# Designing a minibinder against universal stress protein A

The target is universal stress protein A from Euryarchaeota, or possibly one domain of it. The binding site combines a β-strand near its C-terminus with the neighbouring helices and loops.

Target sequence: MFKRILFPTDFSEPSMKVLGYIPTLREAGTREVVLVHVIDSKDVTLIASGGQGFLGTVPDQETEAQKRLREEIHHHIINTRRALEKQGVEVIVRVPIGSPGKEIVNTADVEGASLIVIGSHGRSNIRDRLLGTVSEYVIKNAHQPVLVIKRDVAAQK

Starting binder, 92 residues: HKKQNLGKAAVLADEKVLEANALGFFDSYTLNDIIDIFEDNGFEVLEVDAFQAEADDGIESKYIVIFIFKGTEFDIYFPITKEVYEQLIPLL

In silico complex, binder last:
């Protein structure tokens, strides 16, 4: 049923829990994973902004901080892709720039995913508590089912 | 009863069906059929609930059904139409 799934990740522990569920999804029919990492546009320094504010010239296309971020993202993508491939799924990588929730929904539509699999904080029931801003946006706006992996980190009673 | 996977029974090649991957389930299947499909694939359903949410712009309501599974740390949210929501509520 869920032949192609979308796996958005910020490489945090909640999102990386998806790797543990890939075998179950494969038995249900999953064959392809679209690995999505959204570079939040608020984390990107615009060249026009920096150039206008400093010298009116175009500096290096990339600051040292931007280079480290890009290399870190690349490293995480490679490791995650390798982990997925070892579980016997084909991997498609997408790294859009924009608002995380919007880019996740758009990528699911463009890539023809039949399920979006996301990690979240807290409980599963949207009525009872916040799932996280990105998770809530995706659930409310996706055209596909959304599987939410809960992180059981709430205070124990 | 023979356990057949979803992949065979739910092969949907139509554009309308693909566009309604979640919505199309409730057009073609009853709630019990969908529960059976989940359980045949190893997802034991513990609870089903449905709710209305407002879109971020506050203009259009969204309708969502949630499947809660036994022994897992995940739930599955399906976008549904208002019509499906109204049909489901009495069953829940």
């Amino acid at each position: 049923m869920f032949k192609r799934i979308l796996f958005p990740t910020d490489f945090s522990e909640p999102s990386m829990k998806v790797l543990g569920y890939i075998p179950t999804l494969r038995e249900a029919g999953t064959r392809e994973v679209v690995l999505v990492h959204v570079i939040d546009s608020k984390d990107v320094t615009l060249i026009a902004s920096g150039g206008q504010g400093f010298l009116g010239t175009v500096p290096d296309q990339e600051t040292e901080a931007q280079k480290r971020l890009r290399e870190e993202i690349h490293h995480h993508i490679i490791n995650t892709r390798r982990a997925l491939e070892k579980q016997g799924v084909e991997v498609i990588v997408r790294v859009p720039i924009g608002s995380p929730g919007k880019e996740i929904v758009n990528t699911a539509d463009v890539e023809g995913a039949s399920l979006i699999v996301i990690g979240s904080h807290g409980r599963s029931n949207i009525r009872d508590r916040l799932l996280g801003t990105v998770s809530e946006y995706v659930i409310k706006n996706a055209h596909q089912p959304v599987l939410v992996i809960k992180r059981d980190v709430a205070a124990q009673k | 009863h023979k356990k057949q996977n979803l992949g065979k029974a739910a092969v949907l090649a139509d554009e309308k069906v693909l566009e309604a991957n979640a919505l199309g389930f409730f057009d073609s299947y009853t709630l019990n059929d969908i529960i059976d499909i989940f359980e045949d694939n190893g997802f034991e359903v513990l609870e089903v609930d449905a709710f209305q949410a407002e879109a971020d712009d506050g203009i259009e309501s969204k309708y969502i059904v949630i499947f809660i599974f036994k022994g897992t740390e995940f739930d599955i949210y399906f976008p549904i139409t208002k019509e499906v929501y109204e049909q489901l509520i009495p069953l829940l």

In the starting model, the binder's third strand pairs with target V146–K150. All structures and binding changes here are computed, with none measured at the bench. Each trial makes swaps in the binder and is compared with the parent sequence, the best design up to that point.

## Trial 1: N41T

N41T leaves predicted binding about the same. In helix 2, N41 has no stable partner, whereas threonine rests against target A28. The binder repositions, bringing Y29 and I37 onto target M1, without net benefit.

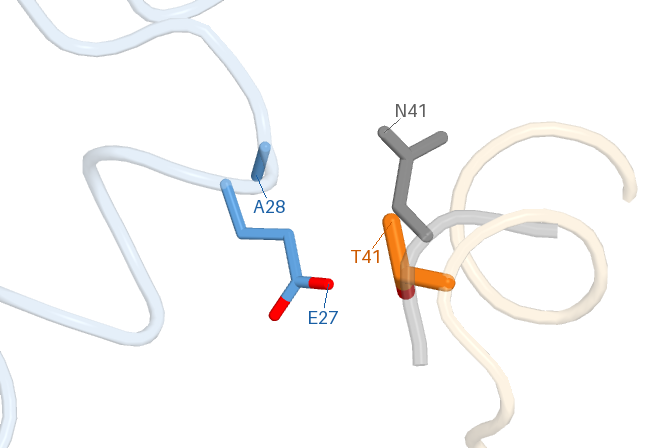
N41T beside target E27 and A28, with the old side chain gray, the new one orange and target residues blue. Only one of the repeated predictions is pictured each time, with dashes for its possible hydrogen bonds; the discussion ignores those that don't recur across predictions.

## Trial 2: E19D, K62L, D75G

The combination of E19D, K62L and D75G underperforms in silico. Glycine keeps the third strand's backbone hydrogen bond to target V148 but loses D75's packing and salt bridge with target K150. L62 lies closer against target K140 than lysine does, and position 19 stays unengaged. Glycine's flexibility may weaken the strand, though the swaps cannot be separated.

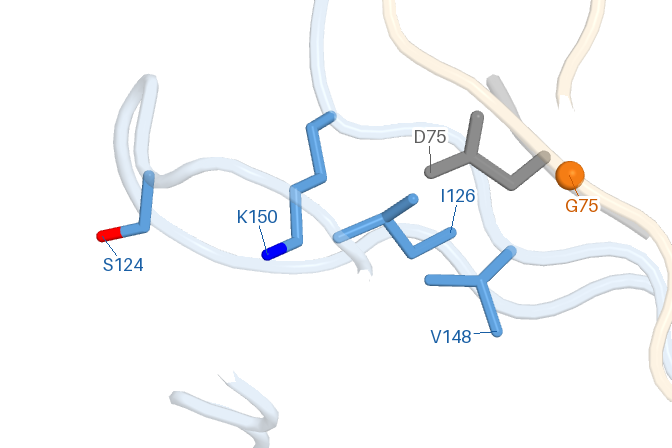
D75G with target S124, I126, V148 and K150.

## Trial 3: N21I, A22L, E54Q

Together, N21I, A22L and E54Q make little difference in silico. Position 21 has no lasting contact either way. As the binder shifts, position 22 in helix 1 leaves target P145, and loop position 54 loses its hydrogen bond to target K140. Both contacts appear dispensable.

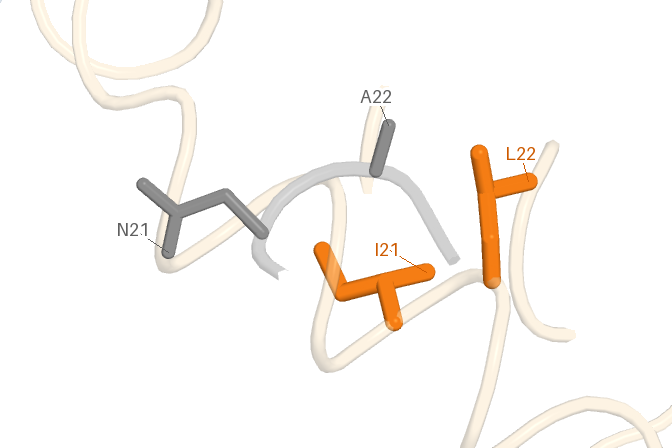
A22L and N21I, with the old binder laid onto the new pose and no target residue near enough to draw.

## Trial 4: K62E, I64Y, F78L

K62E, I64Y and F78L are predicted to impair binding severely. In the parent sequence, K62 grazes target K140, I64 sits against target I139 and K140, and F78 covers target P145. The variant has no reliable placement, so its contacts cannot reveal which change matters.

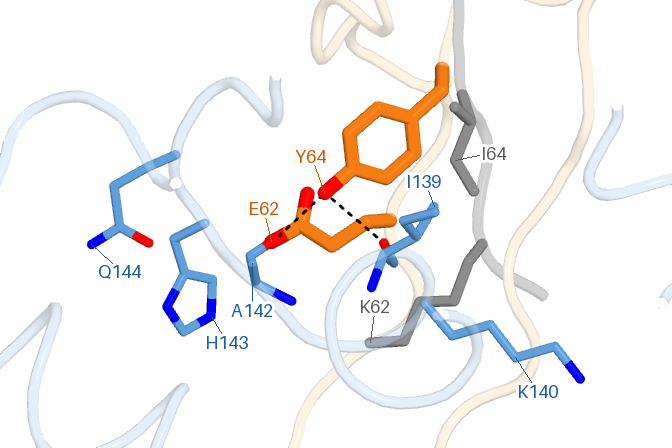
I64Y and K62E with target I139, K140, A142, H143 and Q144.

## Trial 5: A53Q, I64Y, D75Q

With A53Q, I64Y and D75Q, the design underperforms in silico. Q53 still meets target K140. Y64 keeps the packing on target I139 and adds hydrogen bonds to the target backbone, while Q75 touches target K150 without a salt bridge. Tyrosine's bulk or the lost charge could contribute, but neither is tested alone.

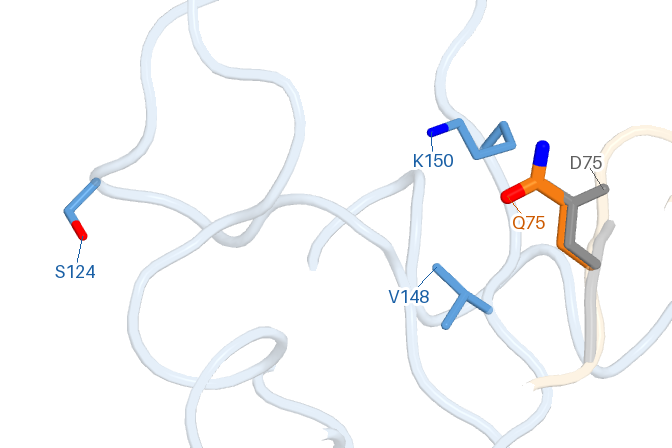
D75Q with target S124, V148 and K150.

## Trial 6: E73D

Predicted binding holds steady with E73D. This loop residue retains its backbone hydrogen bond to target K150, and the shorter acid adds a hydrogen bond to target Y21 and packing on target V153. Extra contacts do not guarantee a gain.

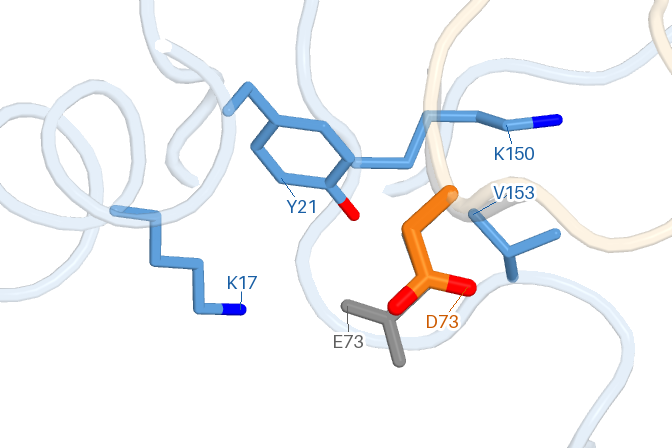
E73D with target K17, Y21, K150 and V153.

## Trial 7: A22V

A22V is neutral in silico. Like leucine earlier, valine gives up alanine's contact with target P145, which again suggests that this contact contributes little.

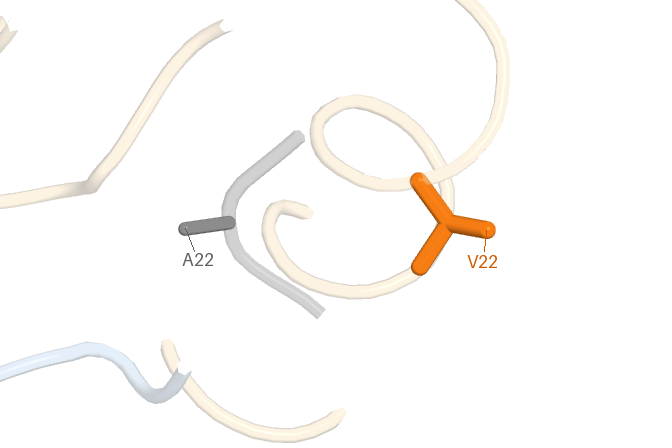
A22V, with the old binder laid onto the new pose and no target residue within drawing range.

## Trial 8: D49E, D75N, I76L

The variant carrying D49E, D75N and I76L matches the parent sequence in silico. Position 49 in strand 1 loses its salt bridge to target R127. N75 keeps the strand pairing but releases target K150, and L76 replaces isoleucine against target L147. Losing the K150 salt bridge therefore need not be costly, although new contacts, including binder F26 on target P145, may compensate.

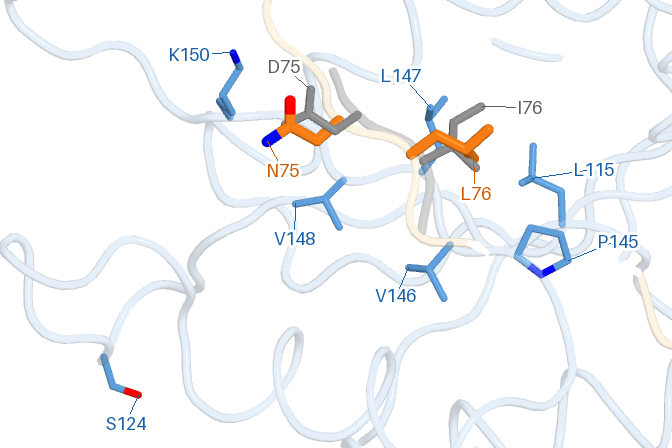
D75N and I76L with target L115, S124, P145–V148 and K150.

## Trial 9: A55T, D56Y, E73Q

A55T, D56Y and E73Q produce no clear change in predicted binding. Among these loop residues, position 55 remains unengaged and position 56 leaves target Y137. Q73 preserves the backbone bond to target K150, as aspartate does, suggesting that the main chain matters more here than the charge.

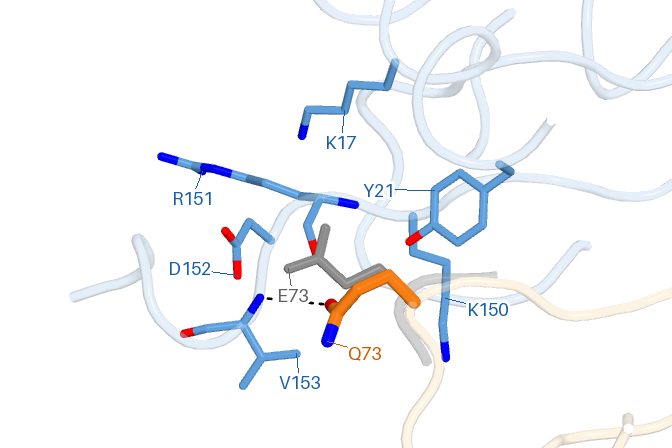
E73Q with target K17, Y21 and K150–V153.

## Trial 10: N5D, D49N, Y77P

The set N5D, D49N and Y77P underperforms drastically in silico. No dependable complex emerges. In the parent sequence, N5 is unengaged, D49 pairs with target R127, and Y77 lies on target I139 and V148 while bonding to the backbone of target V146. Proline lacks an amide hydrogen and disrupts β-strands, making it the likeliest cause, though it is not isolated.

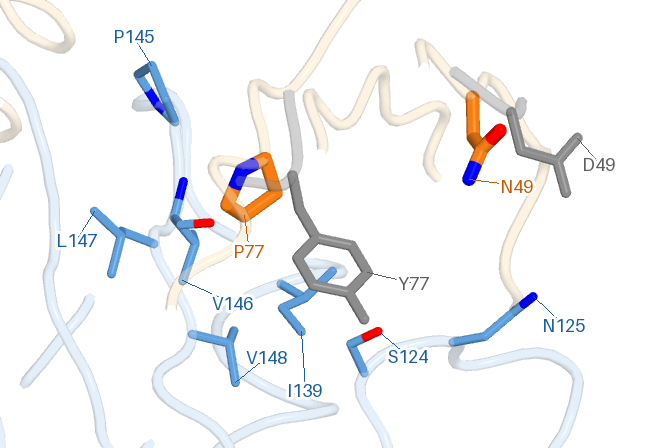
Y77P and D49N, laid onto the earlier design's pose, with target S124, N125, I139 and P145–V148.

## Trial 11: F74D

F74D is predicted to impair binding. The third-strand phenylalanine covers a hydrophobic patch of target Y21, L147 and I149. Aspartate keeps only I149 of that patch, and binder E73 loses its backbone bond to target K150. New hydrogen bonds and a salt bridge to target R151 apparently cannot repay these losses.

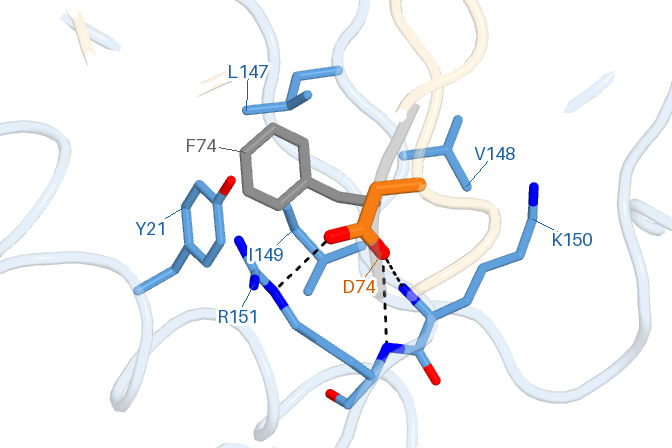
F74D with target Y21 and L147–R151.

## Trial 12: N41Q, T72W

N41Q with T72W leaves the prediction essentially level. Q41 only brushes target A28. Loop residue T72 skims target K150, whereas tryptophan spreads across target Y21, T24 and Q156. The binder shifts and its P79 leaves target H143, possibly offsetting the added packing.

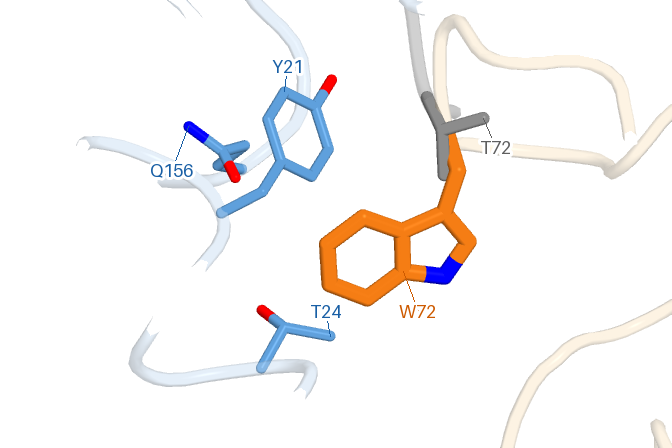
T72W with target Y21, T24 and Q156.

## Trial 13: E19K, I64R, Y77L

E19K, I64R and Y77L together outperform the parent sequence in silico. In strand 2, R64 still packs on target I139 and now hydrogen-bonds to the backbone of target I139, A142 and Q144. Arginine suits the exposed carbonyls typical of a helix end, which may explain the gain, although no swap is isolated. L77 maintains strand pairing and contact with target I139, trading target V148 for I126. K19 finds no regular partner. All three swaps carry forward.

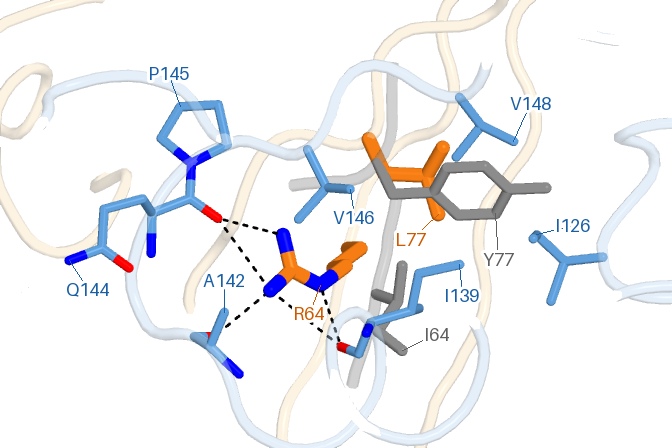
Y77L and I64R with target I126, I139, A142, Q144–V146 and V148.

## Trial 14: K62R

K62R performs on a par with the parent sequence in silico. Lysine only skirts target K140–H143, while arginine bonds to the backbone of target I139, K140 and A142. Binder R64 already serves this region, so another arginine may be redundant. Lysine stays.

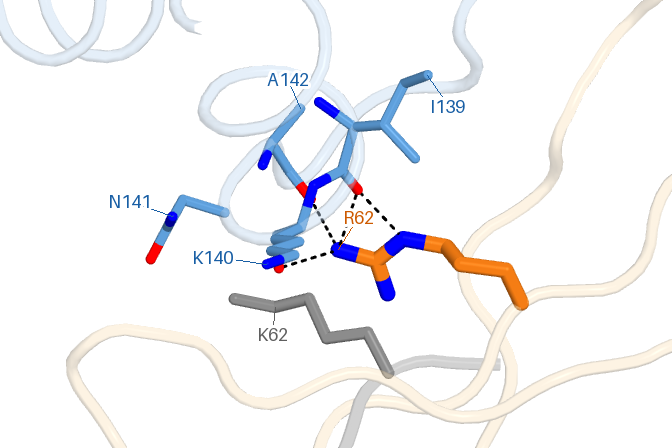
K62R with target I139–A142, the old binder laid onto the new pose.

## Trial 15: D14N

D14N is predicted to improve binding greatly. In helix 1, aspartate has no persistent contact, but asparagine settles against target F2. The binder repositions: L6 meets target Y21 and L147, and the G7 backbone bonds to target T24, while I37 and F38 leave target M1. Removing the charge plausibly lets this helix approach a nonpolar surface. N14 joins the parent sequence.

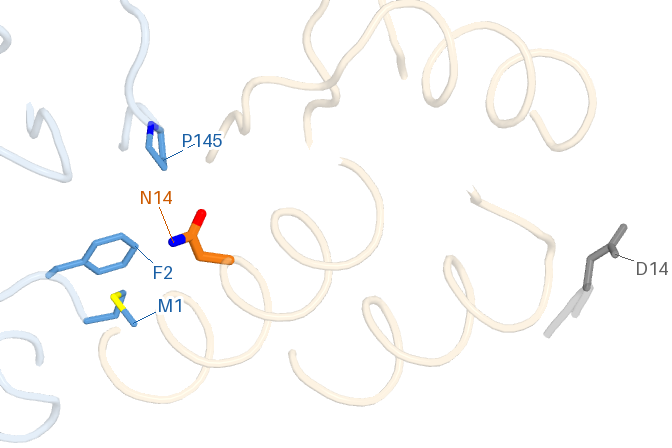
D14N with target M1, F2 and P145, the old binder laid onto the new pose.

## Trial 16: E60Q, L77Y

Combining E60Q and L77Y is predicted to improve binding. Loop position 60 is unengaged before and after. In this parent sequence, L77 packs only on target I139. The restored tyrosine also reaches target I126 and V148 and hydrogen-bonds to the backbone of target I126, with strand pairing intact. That fuller fit is the probable source of the gain, though E60Q may contribute. Both swaps are kept.

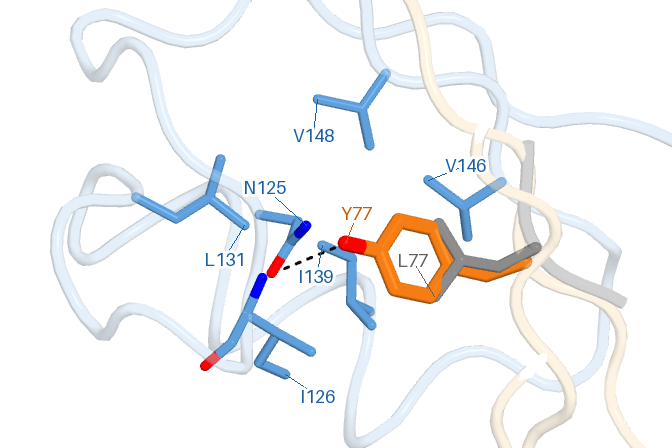
L77Y with target N125, I126, L131, I139, V146 and V148.

## What this target wants from a binder

The best design carries D14N, E19K, E60Q and I64R. It far outperforms the starting binder in silico, and its interface is modelled with confidence.

Final sequence: HKKQNLGKAAVLANEKVLKANALGFFDSYTLNDIIDIFEDNGFEVLEVDAFQAEADDGIQSKYRVIFIFKGTEFDIYFPITKEVYEQLIPLL

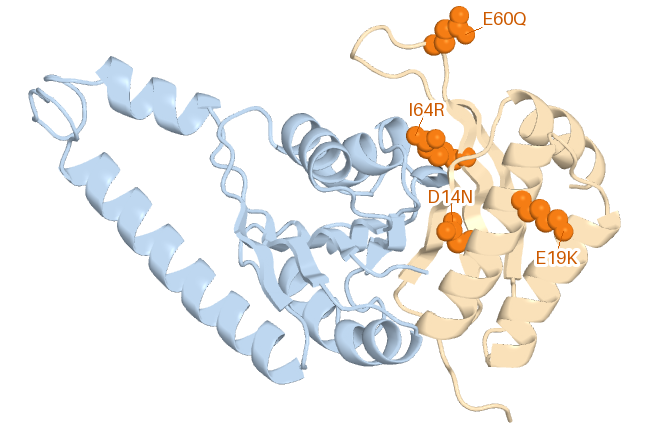
The final complex, with the target pale blue, the binder pale orange and side chains that differ from the start as orange spheres.

The predictions favor a binder whose residues 73, 75 and 77 pair through their backbones with target K150, V148 and V146. Along this strand, they favor aromatic F74 over target Y21, L147 and I149, an aliphatic residue at 76 against target L147, and tyrosine at 77 among target I126, I139 and V148. Binder F78 and P79 cover target P145.

On one flank, the best models place binder R64 against the backbone of target I139–A142. On the other, neutral N14 lets helix 1 lie by target F2, with binder L6 on target Y21 and L147. Binder positions 22, 41 and 73 tolerate the side chains tried, and the salt bridges from binder D49 and D75 appear negotiable.

The predictions argue most directly against an acid at binder position 14 or 74. Proline at 77, glycine at 75 and tyrosine at 64 are also worth avoiding, though the evidence against them comes only from combined swaps.